# Mutating a minibinder against a DUF4188 protein

The target is a DUF4188 domain-containing protein from a Chloroflexia bacterium. The site spans a helical stretch and neighboring strands and loops, mixing hydrophobic side chains with arginines.

Target sequence: MRKRTPTVQADRYRADFPEGTVVLLIGMRVNSIWRLRTWLPVFVAMPRMLRELARQPELGLLGARTEVAWRRATVIQYWESMDKLMAYSAANDREHLPAWKAYNVSAKRSGPVVGIWHEAYAVHPSTSHIVYRHMPAFGMASAVGEVPKQPVRGHREARSRGIHDVRIMPGNFSASRHHTAPE

The starting design, a 63-residue minibinder: DELTETIMYLAVKMLDKILYQDIPDDDKAIENAMGQLEKIPEAYKNGESMAPLVQETLESIAQ

Predicted starting complex, target first:
Amino acid sequence: MRKRTPTVQADRYRADFPEGTVVLLIGMRVNSIWRLRTWLPVFVAMPRMLRELARQPELGLLGARTEVAWRRATVIQYWESMDKLMAYSAANDREHLPAWKAYNVSAKRSGPVVGIWHEAYAVHPSTSHIVYRHMPAFGMASAVGEVPKQPVRGHREARSRGIHDVRIMPGNFSASRHHTAPE
Amino acid sequence: DELTETIMYLAVKMLDKILYQDIPDDDKAIENAMGQLEKIPEAYKNGESMAPLVQETLESIAQ
Repeated sequence: MRKRTPTVQADRYRADFPEGTVVLLIGMRVNSIWRLRTWLPVFVAMPRMLRELARQPELGLLGARTEVAWRRATVIQYWESMDKLMAYSAANDREHLPAWKAYNVSAKRSGPVVGIWHEAYAVHPSTSHIVYRHMPAFGMASAVGEVPKQPVRGHREARSRGIHDVRIMPGNFSASRHHTAPE
Repeated sequence: DELTETIMYLAVKMLDKILYQDIPDDDKAIENAMGQLEKIPEAYKNGESMAPLVQETLESIAQ
């Protein structure tokens, strides 16, 4: 019988990253769960944006992770630069601007059924603290391809492919199988 | 409550499918799934099991 192989790094590791890297936190909160037709299009807009960015790494997204807990979804995104993030957010021919306009129209008509927010931070290695212990490829390290290349016995280290860790982890779905073939 | 957990679970499954299936022009699939989701609050209000509707919705998303 094959011995189970850990999928995580055995020891702690750190990651460096390029100057000018941006961490974007962007999210939604469903304030009125019964108003499905109003809030669900906002929820759907997020994966459409992530899919667009995954297809076109030159737009600047290095990696993303979705966290869902209760009535909220938050996406943690790692961007090459603030300039690329802002260029994407303002582009008429991309997914973000039309979805944002549609949200504003809906908000005027329907009131506070769904809330949105975002916070973007340009980060610097010299003022940042990044540590992982007993974690797989994750977060900033995964996004910039700075995961240790020789993990402890039995690990397989994934190669960077641009968009990393784009997944949804429901806060209320313990033991769920995850959507997890890529993790 | 059970309604919130159910609706959020299904919304997450929709998001997973859109992201990982890489379906171009998926507006119809999303509309169909939304129509299935709308049945869930009605069943909950009437005290009916949501489980058959959850399964139907998951199958619709997989299309």

Every structure and binding change here is computed by a model rather than measured. Each variant is built on and compared with the reference, the best design so far. Mutations are always in the binder.

## I18S

Binder I18, on helix 1, brushes target V44, R48 and R51. Can a small serine stand in?

Prediction: The variant ranks lower. The model cannot place it reliably, so any reason is tentative, but serine offers less hydrophobic surface and less support for a helix.

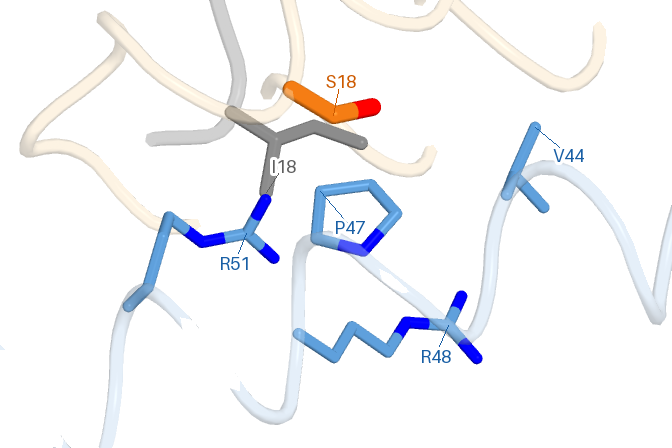
I18S, with the old side chain in gray, the new one in orange, and target V44, P47, R48 and R51 in blue. Throughout, dashed lines are the polar contacts of just the one model drawn; a bond that most other predictions lack is treated as absent in the text.

## Y9F and D27S

Binder Y9 grazes target F173, while D27 on helix 2 forms a salt bridge with target R48. What happens without the hydroxyl and the charge?

Prediction: The ranking hardly moves, and neither mutation is kept. F9 has no consistent partner and S27 only skims R48, suggesting that this bridge is dispensable.

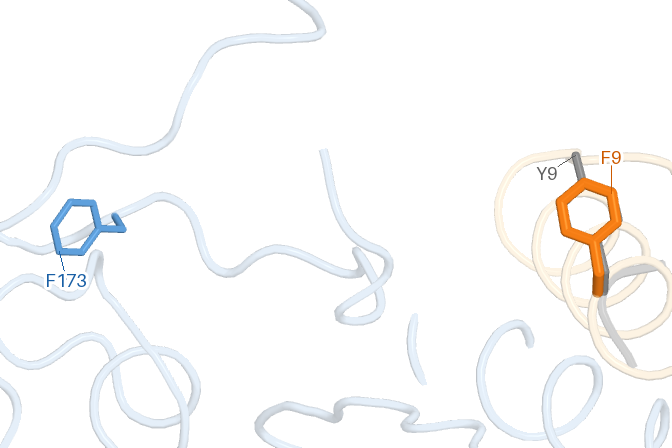
Y9F, shown with target F173.

## I7W

On helix 1, binder I7 nestles against target I33, L36 and W39. How does a much larger tryptophan fare?

Prediction: It is less likely to bind, by the model. No dependable bound structure emerges; the rigid ring may be too bulky for this patch.

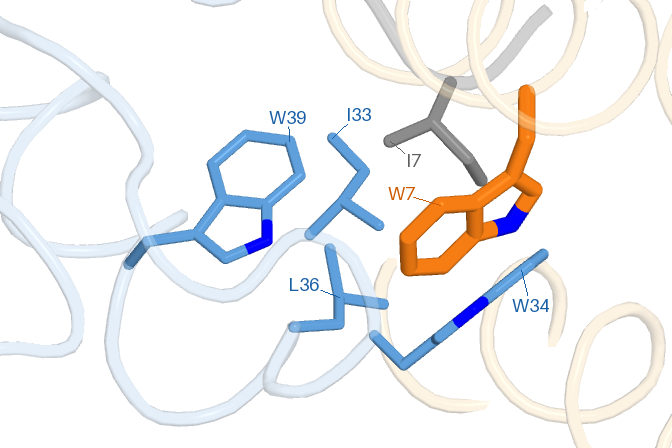
I7W, with target I33, W34, L36 and W39.

## D22Y

Binder D22, in a loop, pairs its charge with target R55. What does swapping the acid for tyrosine do?

Prediction: The predicted effect is neutral, so D22 stays. Y22 finds no lasting contact, which implies that the salt bridge contributes little.

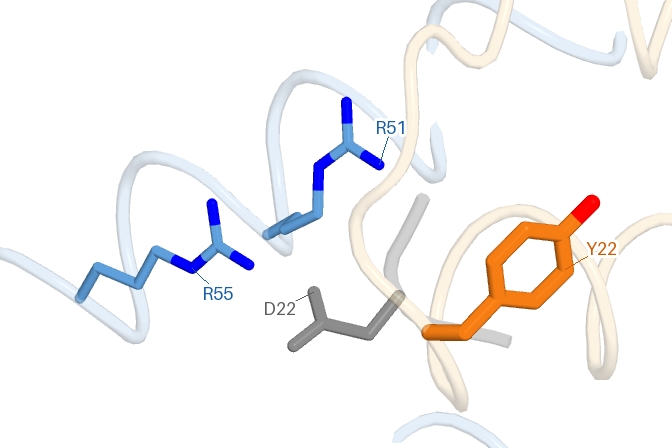
D22Y, with target R51 and R55.

## I18D and I23Y

Binder I18 lightly meets target V44, R48 and R51, while loop residue I23 has no regular target partner. Do aspartate and tyrosine suit these spots?

Prediction: The pair comes out far behind, with no reliable placement. Both polar replacements at 18 accompany a loss, hinting that it needs a hydrophobic residue despite the nearby arginines, though I23Y may share the blame.

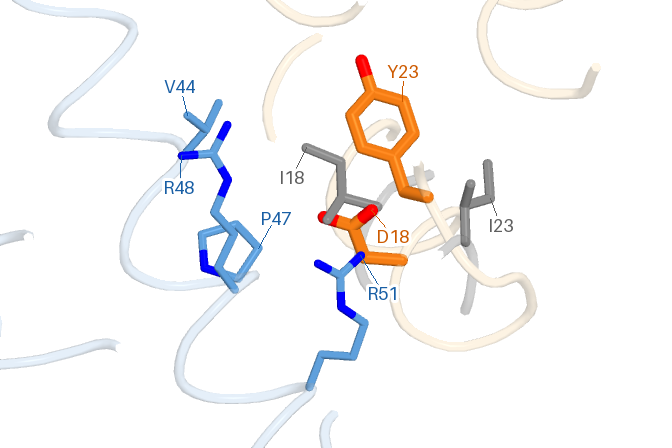
I18D and I23Y, with target V44, P47, R48 and R51.

## D16E and D22G

Binder D16 on helix 1 just reaches target I168, and D22 bridges to target R55. What if the first acid grows and the second becomes glycine?

Prediction: The variant ranks about level and is set aside. E16 holds no stable contact, while G22 makes a backbone hydrogen bond to R55. The binder shifts, bringing its I18 against target R48 but separating its E31 from target R37; such gains and losses may cancel.

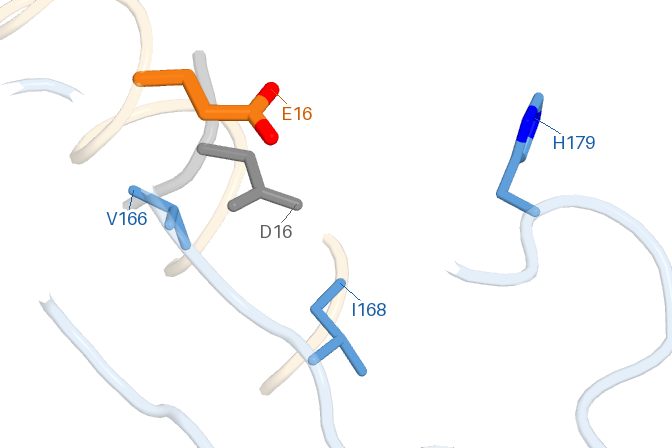
D16E, with target V166, I168 and H179.

## L15Y

Binder L15, on helix 1, rests on target F43 and P47. How does tyrosine compare?

Prediction: Predicted affinity increases sharply, and this variant becomes the reference. Y15 keeps both partners, adds target M46, T66 and V166, and hydrogen-bonds to T66. The ring probably fills this hydrophobic area more fully while delivering its hydroxyl to a polar partner.

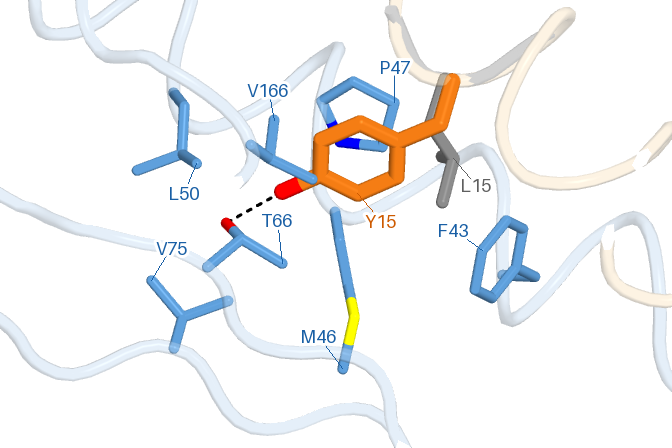
L15Y, with target residues including F43, M46, P47, T66 and V166.

## V12K and D26E

In this reference, binder V12 on helix 1 leans on target V68, and D26 on helix 2 lacks a persistent contact. What do longer side chains do here?

Prediction: The variant ranks higher, and both mutations join the reference. K12 still lies against V68, while E26 forms salt bridges with target R48 and R51. Glutamate's extra reach is a plausible reason, but the two changes are not tested separately.

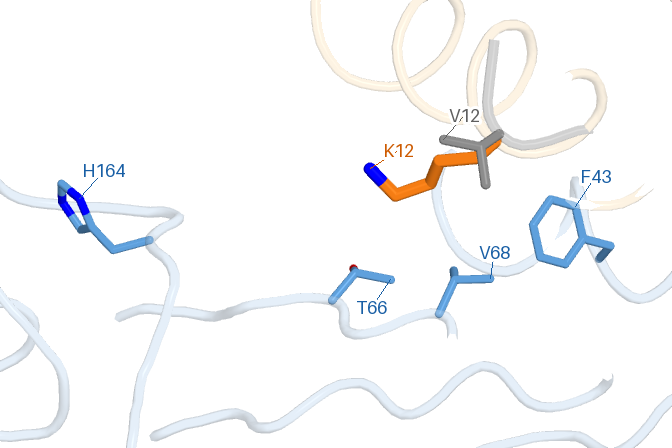
V12K, with target F43, T66, V68 and H164.

## E26Q

Binder E26 now pairs with target R48 and R51. Does switching to glutamine, similar in length but neutral, matter?

Prediction: Predicted affinity is about unchanged, and E26 remains. Q26 hydrogen-bonds to R48, and binder D22 picks up a bridge to R51. A charge at 26 seems optional, perhaps because neighbors compensate.

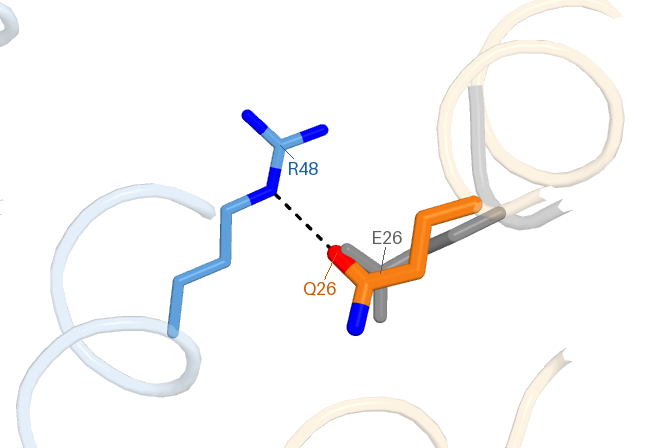
E26Q and target R48, with the old binder overlaid on the new pose.

## E31R

On helix 2, binder E31 makes a salt bridge with target R37. What follows from reversing its charge?

Prediction: The two designs come out roughly even, so the reference stands. R31 has no settled target contact, and its flexible side chain may simply turn toward solvent.

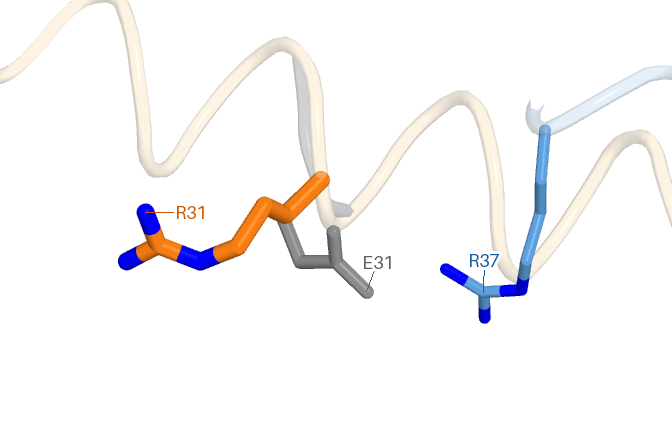
E31R, shown with target R37.

## L37H

Binder L37 on helix 2 sits against target L36. Is histidine's polar ring a match for this surface?

Prediction: The predicted effect is strongly negative. Yet H37 touches target W34, R35 and L36 and hydrogen-bonds to the W34 backbone, so its contacts alone do not explain the drop. Partly burying a polar ring may be costly, and other contacts disappear, including binder M8 with target W39.

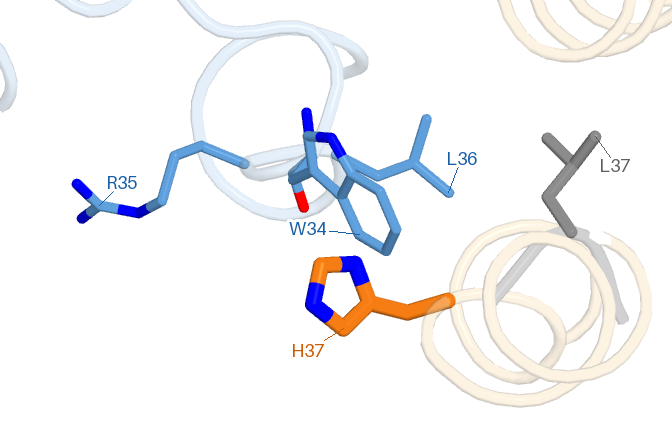
L37H and target W34, R35 and L36, with the old binder overlaid on the new pose.

## Y15M

Binder Y15 lies against target F43, M46, P47 and T66, with a hydrogen bond to T66. Can flexible methionine do the same job?

Prediction: Predicted affinity decreases steeply, so Y15 stays. M15 retains F43, M46 and P47 but loses T66 entirely. Leucine also misses T66, which supports the idea that tyrosine's ring and hydroxyl set it apart.

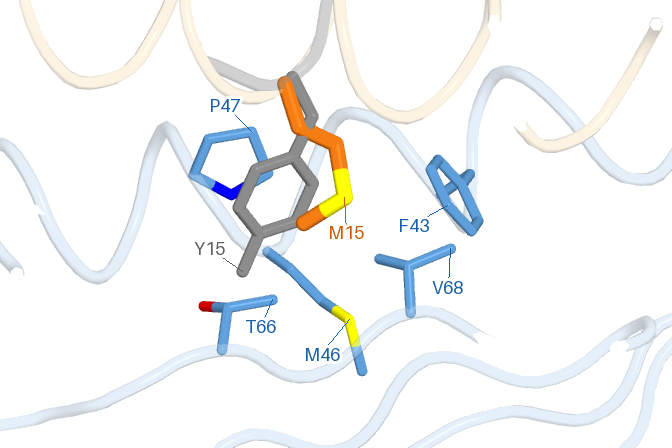
Y15M and target F43, M46, P47, T66 and V68, with the old binder overlaid on the new pose.

## P41M

Binder P41, in helix 2, touches target W34. What changes with methionine in place of proline?

Prediction: The variant comes out ahead and becomes the reference. M41 spreads over target I33, W34 and L36, while binder E5 gains contact with target W70 and binder K12 with target T66. Fuller coverage of this hydrophobic patch likely helps, and removing proline may also steady the helix.

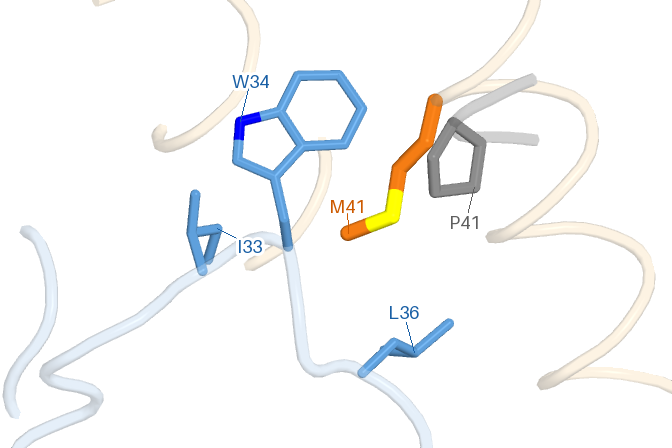
P41M, with target I33, W34 and L36.

## E5A

Binder E5, early in helix 1, lies along target W70. What comes of trimming it to alanine?

Prediction: It is about as likely to bind, by the model, and E5 is retained. A5 only grazes W70, so that packing appears to matter little.

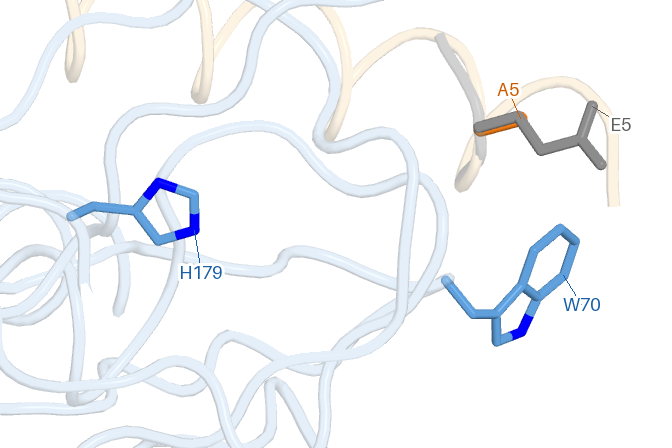
E5A, with target W70 and H179.

## E38D

Binder E38 on helix 2 forms a salt bridge with target R37. Does the length of the acid count?

Prediction: The ranking holds steady, and the reference keeps E38. D38 makes the same bridge, presumably because arginine is flexible enough to meet either acid.

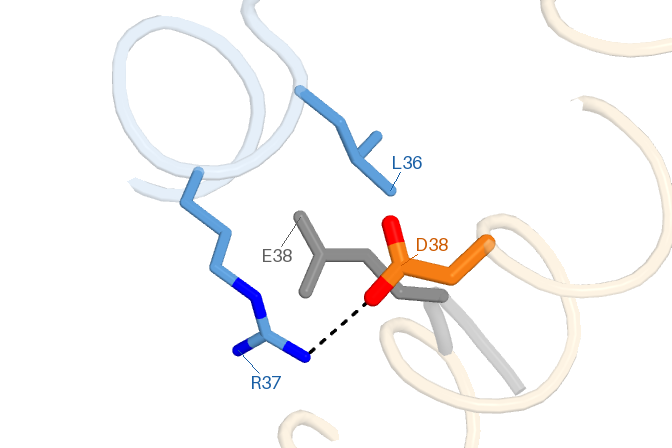
E38D, with target L36 and R37.

## I30V

Binder I30, on helix 2, makes glancing contact with target V44 and R48. What is the effect of valine, one carbon smaller?

Prediction: The predicted effect is negligible, and I30 stays. V30 brushes the same residues, so the missing carbon probably does little at the interface.

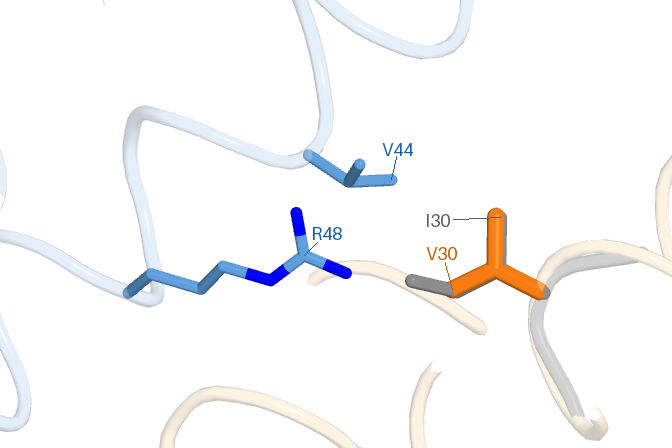
I30V, with target V44 and R48.

## D1R and M8I

Binder D1, at the chain's start, skims target W70, while M8 on helix 1 tucks against target V30, W39 and V68. How do a charge reversal and a branched side chain fare together?

Prediction: The pair ranks about the same and is not adopted. R1 still skims W70, and I8 settles against target I33 and W39. One set of hydrophobic contacts seems to substitute for another.

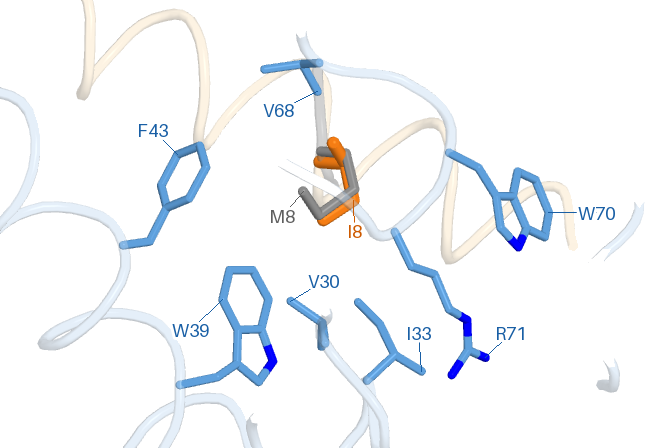
M8I, with target residues including V30, I33, W39 and V68.

## The overall best design

The best design carries V12K, L15Y, D26E and P41M. It ranks far higher than the start, and the model is confident in its interface.

Final sequence: DELTETIMYLAKKMYDKILYQDIPDEDKAIENAMGQLEKIMEAYKNGESMAPLVQETLESIAQ

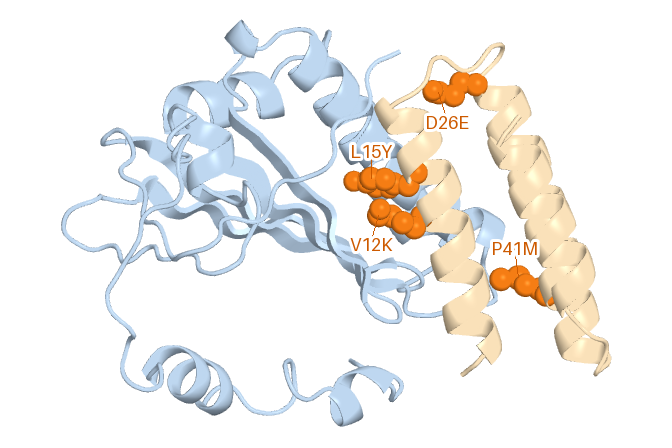
The whole final complex, with the target in pale blue, the binder in pale orange and side chains that differ from the start as orange spheres.

## What this target wants from a binder

The predictions most clearly favor tyrosine at binder position 15, covering target F43, M46 and P47 and hydrogen-bonding to T66. Leucine and methionine both fall far short.

Around target I33, W34, L36 and W39, they favor hydrophobic side chains of suitable size: methionine at binder position 41, leucine at 37 and isoleucine at 7. Binder I18, which ends up against target V44, P47 and R48, also looks worth preserving.

Lysine at binder position 12 and glutamate at 26 are favored as a pair, although glutamine does about as well at 26. Individual salt bridges to the target's arginines appear negotiable, since variants at binder positions 22, 27 and 31 give them up with little predicted cost.

The changes to avoid, by the model, are tryptophan at binder position 7, small polar residues at 18 and histidine at 37, even though that histidine adds contacts of its own.